# Reading the interface between a minibinder and a single-stranded DNA binding protein

The surface this binder covers on its target, a single-stranded DNA binding protein, is built from strands, the loops around them and short stretches of helix. It mixes exposed aromatic and methionine side chains with lysines and arginines. The binder is a largely helical protein of 92 residues.

Target sequence: MARTLRVFDNDPDARPKVYSSDFVGRFRAGMQINNRPVALKAWRITTGDPDVGKAVAELYGGTPEEWETTKDDALQVLTDADAIKVVVDGPDAVSFRMALYGMTGKPIHACDGVEFIDTEDPRVGQPCGCPQTLQERKAAAKAGHGPKPDQRVEFRLADDPELGKFRLMTGSWEFMKSIETVWRELEAVGGRALCTLRLELVEFTTKSGIDVSYRKPVLQVHGRVPEDIDAAIPSLSKFAEEPPF

Starting binder sequence: EDFFYDSREFRFIQKARKQFTDFFEEHGINPYQVFNILMGFFFGIDREEIEDFVDLMSELFRKYPEFRERFIALFRQFFGNFSFLDFLLKIR

Computed backbone of the complex, before any changes:
Amino acid sequence: MARTLRVFDNDPDARPKVYSSDFVGRFRAGMQINNRPVALKAWRITTGDPDVGKAVAELYGGTPEEWETTKDDALQVLTDADAIKVVVDGPDAVSFRMALYGMTGKPIHACDGVEFIDTEDPRVGQPCGCPQTLQERKAAAKAGHGPKPDQRVEFRLADDPELGKFRLMTGSWEFMKSIETVWRELEAVGGRALCTLRLELVEFTTKSGIDVSYRKPVLQVHGRVPEDIDAAIPSLSKFAEEPPF
Amino acid sequence: EDFFYDSREFRFIQKARKQFTDFFEEHGINPYQVFNILMGFFFGIDREEIEDFVDLMSELFRKYPEFRERFIALFRQFFGNFSFLDFLLKIR
């Protein structure tokens, strides 16, 4: 039986929320291709926790609803927000690899562009054999022989930092071109950064005459997170930085 | 391990690979190239990858009307009346 504080029995909203260090939700960028005005222009957020879904909907609009998935995050919220303020905890929260996924959904190739990097792969540290130019890398990926970008951003919501950590995953070659600038800006902040995670509208017409409208993820670094937001984030990192003994 | 992409879209791509591999091989079409263009379309979200998908599907739909019917039927099975179906129907 878990022990509880009876001080909260008649005031449950005062009870601190318990959030894991694991991810409570995922941001997903959608693509819309039609001749109609953009219908989905905003972040789609998925979660397995109904309380997270409710909190996201209160902050950004939409309603938690079920969606079909084999993952444990079976609720989605189609929000009204295309730009959300987030807290990014240093450059390590923005990760990059090149990956090729096999039929099982597991990576059969994971590298940094030069060497294999998966510690479970006996080839780790060996040259990956990937082509040297960006154009050749894209061609190899298109042909099914080479990996694509596999980029991840870990963050908390600035509007509710205690809710937990969220993750965005993107395979965009354009996002890859921005990563070194993002890393330098996050390093320059030297701590938790206030950022905007934005869906930027892109419109074009294909060579065959089909109009396309889609949104691409962009991470904008602003500076140090305000002190009140920083104080609201669980303090596990403080113990990791300076052990009390 | 966390998969890179949404499982419904990835399951569609896996199912399409399985269902159409013999068709692609029979017609001299590289099935891995087809499936990686599908991966780029659903998960890459760059202009070039969208153009690659449109180019491939236009060629296949024009050359093989039965493939078009089967591909759209499979797509509808996974996504129903999602907005991507309207886009797919415009490809000639």

Every structure and outcome here is a computed prediction, untested at the bench. Mutations are always in the binder, and each variant is built on the best design so far and compared with it.

## 1. D6E and Y32V

D6, in the binder's opening loop, grazes target W67, while Y32 in helix 2 rests against target G144. The pair likely disfavors complex formation strongly and is dropped. No reliable pose emerges. Valine is short and a poor helix former, so it may fail to replace the ring, but either mutation could be responsible.

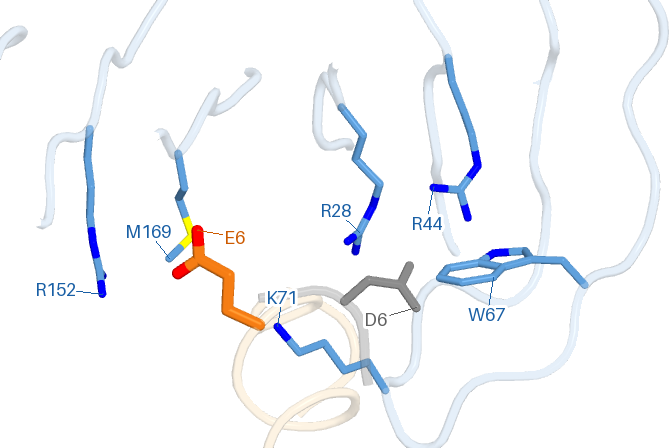
D6E overlaid on the earlier pose near target W67 and K71, with the old side chain gray, the new one orange and target residues blue. These views use one predicted model apiece and draw its polar contacts as dashes; some don't hold up in repeat predictions, and the text doesn't count them.

## 2. E1S, R8P and Y32M

Terminal E1 forms a salt bridge with target R97 and touches P107. R8 in helix 1 brushes target W67 and E68, and Y32 lies against target G144. In the model, the trio appears to boost binding, and it becomes the best design so far.

S1 has no stable partner, P8 sits against target W67 and T69, and M32 keeps the G144 contact. Proline is often tolerated near the start of a helix and stacks well on tryptophan, which may outweigh the lost salt bridge, though no mutation is tested alone.

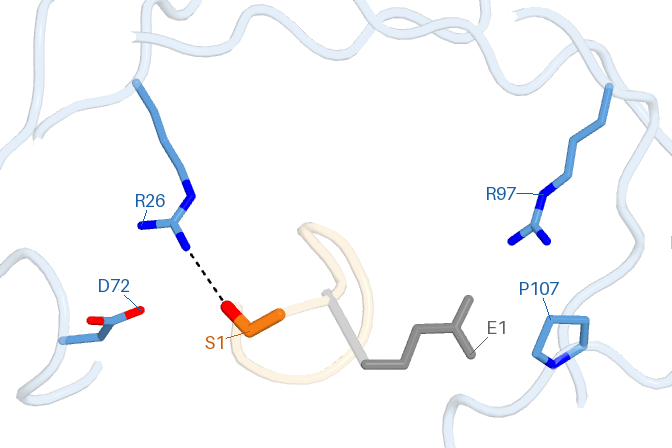
E1S beside target R97 and P107.

## 3. E9K and I45R

E9 in helix 1 touches target I33, and I45, in the loop before helix 3, nestles against target G30 and Y214. Against the best design so far, this variant loses heavily on predicted affinity and is discarded. Its placement is uncertain. Both mutations add positive charge against an arginine-rich surface, and arginine may suit the nonpolar spot at 45 poorly.

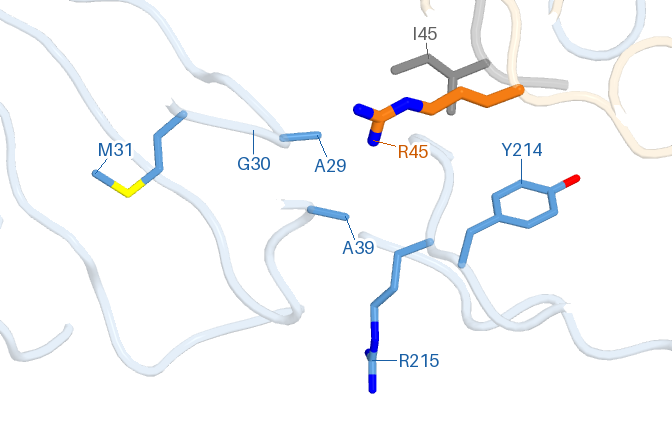
I45R near target G30, M31 and Y214.

## 4. F42L, F43L and E48K

In helix 2, F42 contacts target I33 and F43 makes a backbone hydrogen bond with target G171. E48 in helix 3 pairs with target K138. Given these mutations, the variant is expected to fall far short in binding and is not kept. The model cannot settle on a pose. The charge reversal plausibly turns attraction to K138 into repulsion, while losing the rings could loosen the binder's fold.

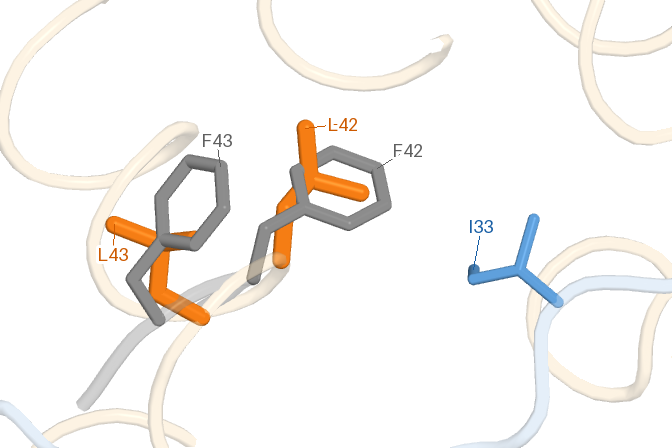
F42L and F43L near target I33, overlaid on the earlier pose.

## 5. D6Q and E48V

D6 now lightly touches target T70, and E48 holds its salt bridge with target K138. Replacing both likely hinders complex formation severely, so they stay as they were. No dependable pose is found. Valine, like lysine, cannot pair with K138, which suggests the acid matters, although D6Q confounds the comparison.

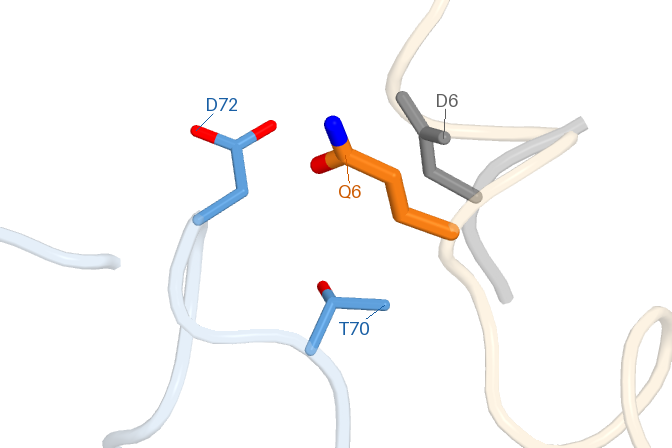
D6Q near target T70 and D72, overlaid on the earlier pose.

## 6. F4Y and F84Y

F4 in the opening loop leans on target Y101, and F84 in helix 5 covers target M31, Q32 and I33. The added hydroxyls appear to strengthen predicted binding, and both are carried forward.

Y4 meets target M169, and Y84 retains M31. Elsewhere, binder N36 gains a hydrogen bond to the backbone of target G146 and a contact with K148, while some contacts with I33 disappear. The benefit may come from a small resettling that keeps both positions aromatic.

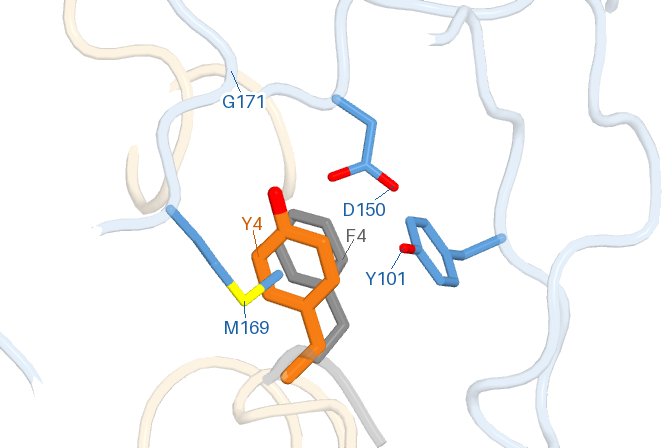
F4Y near target Y101 and M169.

## 7. F41G and V54S

F41 in helix 2 lies on target M31, while V54 in helix 3 skims target T206, S208 and I210. The variant loses by a wide margin on computed affinity and is set aside. It has no convincing pose. Glycine removes the ring covering M31 and tends to destabilize helices, and serine gives up further nonpolar surface.

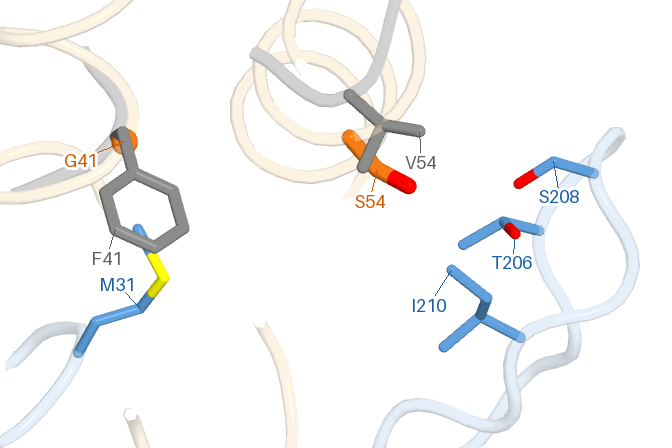
F41G and V54S with target M31, T206, S208 and I210.

## 8. Y4H and I45W

Y4 contacts target M169, and I45 contacts target Y214. With both changed, the variant is expected to bind far less well than the best design so far, which stands. The pose is unresolved. Tryptophan is hydrophobic but may be too bulky for the isoleucine's place, and histidine offers M169 a smaller, more polar ring.

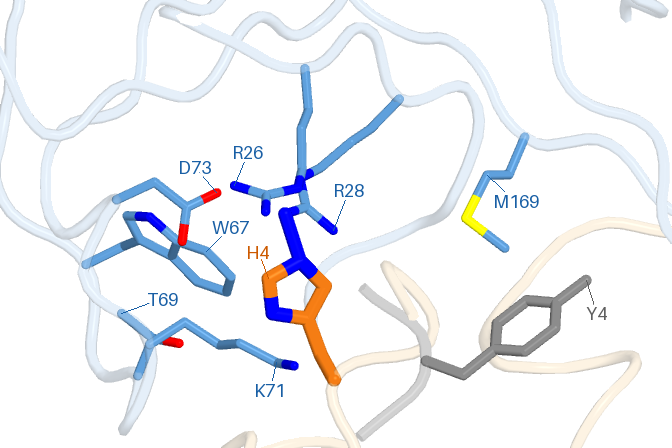
Y4H near target R26, R28 and M169.

## 9. R17K, S83I and K90R

R17 in helix 1 rests on target M103. In helix 5, S83 grazes target M31 and I33, and K90 lies along target I210. Together the mutations likely disfavor complex formation strongly, and none is retained.

K17 keeps M103 and hydrogen-bonds to the target backbone at Y101 and G102. I83 meets target Q32, and R90 moves to target I33 and N35. These contacts look reasonable and do not clearly explain the decline, though binder N36 loses its bond to target G146.

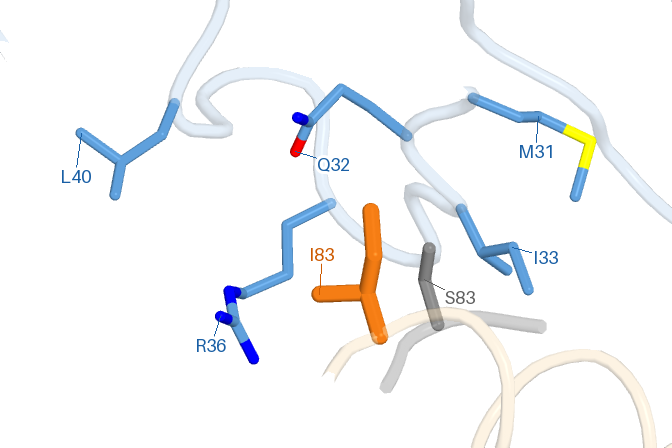
S83I beside target M31, Q32 and I33.

## 10. N36L and M39Y

In helix 2, N36 hydrogen-bonds to the target backbone at A141 and G146 and touches L100 and K148, while M39 sits against target Y101. The modelled pair appears to compromise binding badly and is dropped. No trustworthy pose results. Leucine resembles asparagine in size but lacks its hydrogen-bonding amide, and tyrosine may crowd Y101.

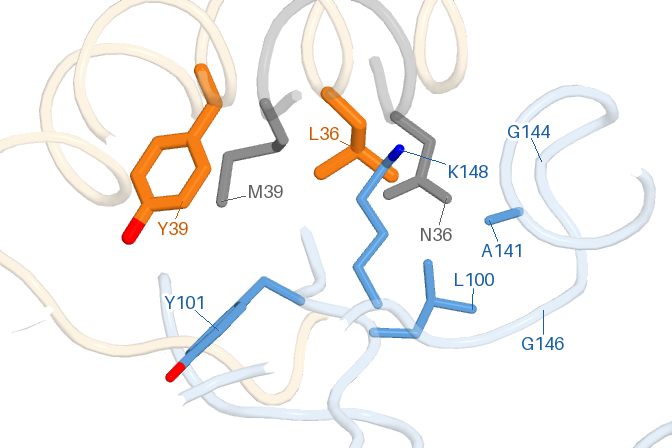
N36L and M39Y near target Y101, A141 and G146, overlaid on the earlier pose.

## 11. I45K and D46W

I45 touches target Y214. Its loop neighbor D46 hydrogen-bonds to target S172 and the backbone of W173 and E174. This variant loses heavily on predicted affinity and goes no further. The model cannot place it reliably. Aspartate suits the exposed backbone NH groups at the start of a helix, a role tryptophan cannot fill, and lysine may disturb the nonpolar fit at 45.

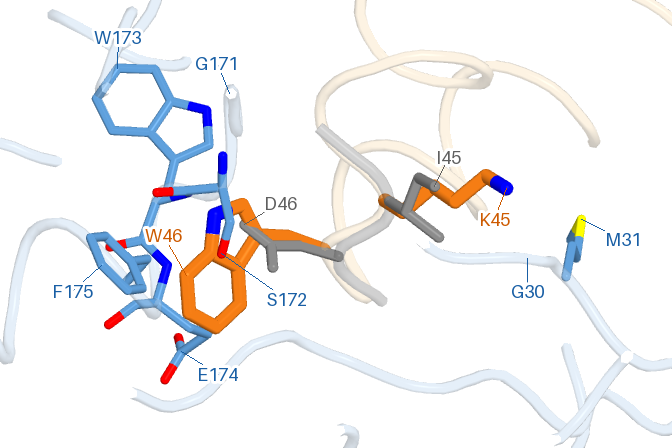
I45K and D46W near target S172, W173 and E174, overlaid on the earlier pose.

## 12. R11Y, Q33Y and E51Y

R11 in helix 1 contacts target T70, and Q33 in helix 2 contacts target A143. E51 in helix 3 lies against target T206 and hydrogen-bonds to the K207 backbone. Given the tyrosines, binding is expected to fall well short of the best design so far, so they are discarded. No clear pose forms. Rigid rings may fit poorly where flexible polar side chains meet the target.

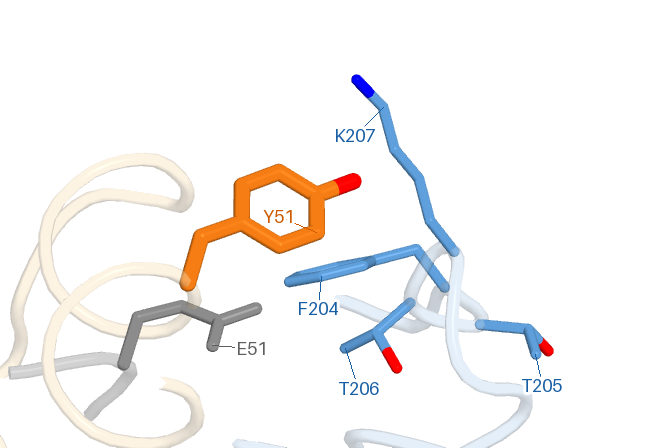
E51Y beside target F204, T206 and K207.

## 13. M32D and S83A

M32 touches target L100 and G144, and S83 brushes target M31 and I33. The pair likely impairs complex formation greatly and is not kept.

The binder shifts, leaving D32 scarcely reaching G144 and A83 just grazing target R36 and P37. Binder F35 also loses target Y101. With valine and aspartate both in losing variants, position 32 may need a longer, largely nonpolar side chain.

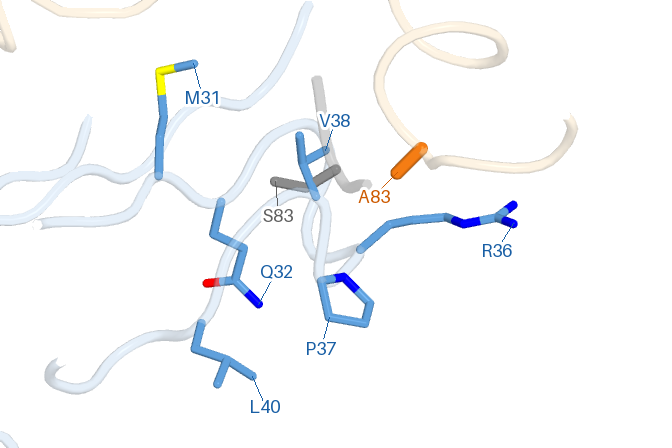
S83A near target M31, R36 and P37.

## 14. D6E, R11H and E49D

In the current model, D6 hydrogen-bonds with target T69, T70 and K71, and R11 touches T70. E49 in helix 3 forms a salt bridge with target K148 and both touches and hydrogen-bonds to W173. The set appears to weaken predicted binding and is dropped.

The pose shifts. E6 only skims target R26 and D73, H11 has no lasting contact, and D49 keeps K148 but loses W173. Side-chain length seems to matter even when charge is conserved.

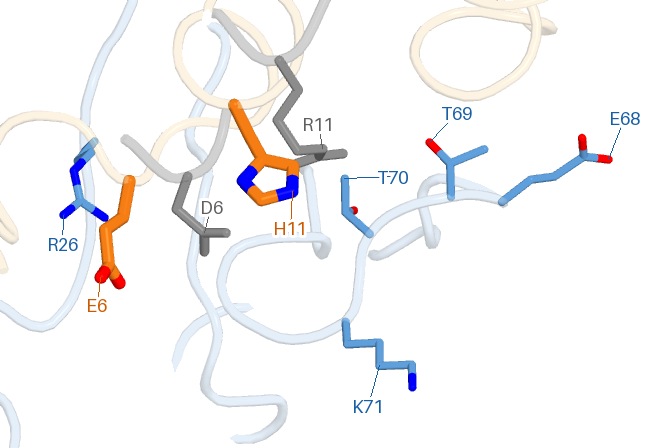
D6E and R11H near target T69, T70 and K71.

## 15. F10R and F41R

F10 in helix 1 lies against target G105, and F41 covers target M31. Against the best design so far, the variant loses by far on computed affinity and is set aside. Its position on the target is undetermined. Arginine brings charge to both nonpolar contacts, and together with F41G this hints that M31 favors a hydrophobic partner.

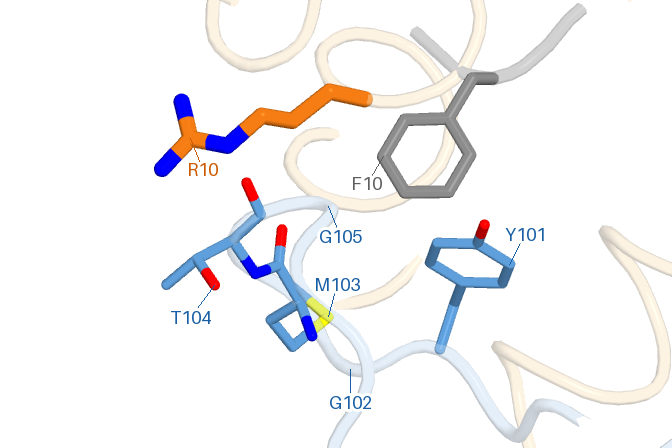
F10R near target M103, T104 and G105, overlaid on the earlier pose.

## 16. R17Q and E49H

R17 rests on target M103, while E49 links target K148 and W173. With these mutations, the variant is expected to far surpass the best design so far in binding, and it takes over that role.

Q17 keeps M103. H49 gives up the salt bridge but lies against K148 and W173, still hydrogen-bonding to the latter. Binder E48 now touches W173 too, and binder N36 gains hydrogen bonds to K148. A polar ring may fit here better than an acid, although R17Q could share the credit.

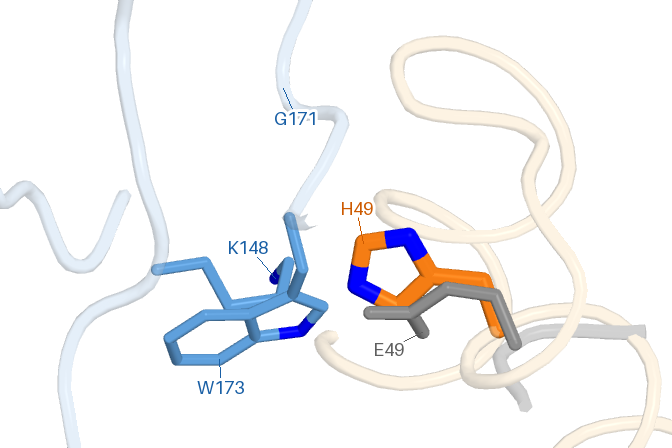
E49H with target K148, G171 and W173.

## 17. E51D and N81S

E51 runs along target F204, T206 and K207, hydrogen-bonding to the K207 backbone. N81, in the loop before helix 5, brushes target I33 and N34. Shortening both likely disfavors complex formation strongly, so neither change is kept. No credible pose remains. Aspartate may be unable to reach K207, and the result with tyrosine also fits a need for glutamate's particular shape and chemistry.

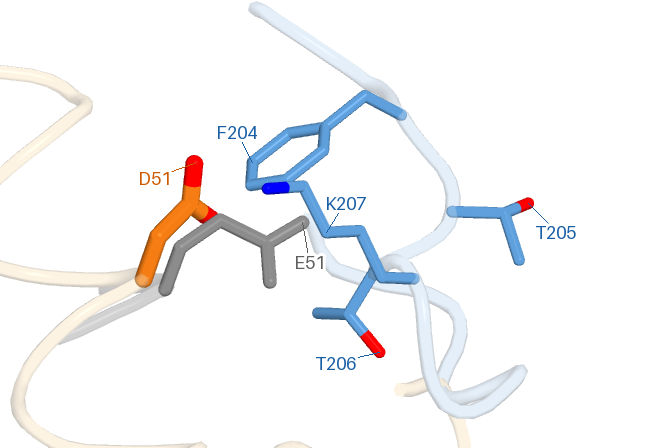
E51D near target F204, T206 and K207, overlaid on the earlier pose.

## 18. F35M and F87L

F35 in helix 2 spans target Y101, G102 and M103, while F87 in helix 5 contacts target M31, I210 and V212. The pair appears neutral for predicted binding, and the best design so far stays.

M35 retains only M103, and L87 only I210. Binder F10 and Q14 gain contacts with target M103, perhaps compensating for the smaller side chains.

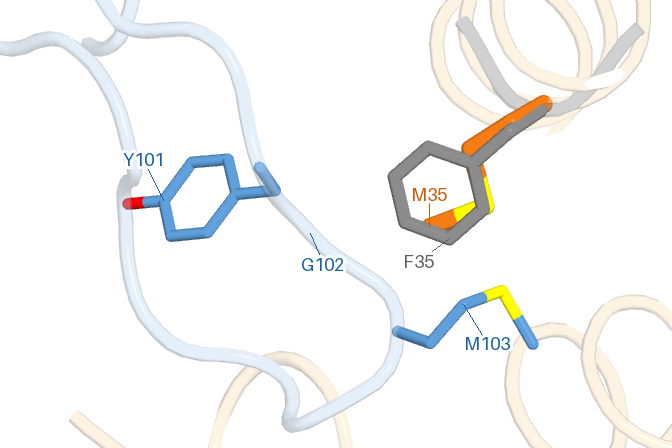
F35M beside target Y101, G102 and M103.

## What this target wants from a binder

The best design overall is variant 16, which carries E1S, F4Y, R8P, R17Q, Y32M, E49H and F84Y. Its modelled interface is confident, and it is predicted to bind far better than the start.

Final binder sequence: SDFYYDSPEFRFIQKAQKQFTDFFEEHGINPMQVFNILMGFFFGIDREHIEDFVDLMSELFRKYPEFRERFIALFRQFFGNFSYLDFLLKIR

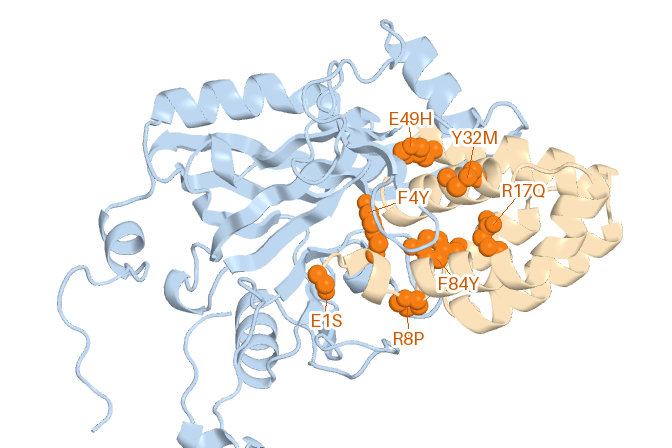
The final complex, with the target pale blue, the binder pale orange and side chains that differ from the start as orange spheres.

Because mutations always came in groups, preferences at single positions are inferences. The predictions favor hydrophobic cover for two patches. Binder F41, I45, I50, Y84 and F87 meet the patch formed by target M31, F204, I210, V212 and Y214. Binder Y4, F10, M32, F35 and M39 meet the stretch from target L100 to G105. Smaller hydrophobes seem tolerable at 35 and 87.

Around these patches, the predictions favor polar side chains of the right reach. Binder D6 meets the target loop around T70, N36 bonds to target A141, G146 and K148, and D46 to target S172 and W173. Binder E48 pairs with target K138, H49 fits against target K148 and W173, and E51 reaches the target backbone at K207.

The predictions argue against adding charge at binder positions 10, 32, 41 and 45, placing tryptophan at 45 or 46, removing the amide at 36 or the acid at 48, and swapping aspartate and glutamate at 6, 49 or 51.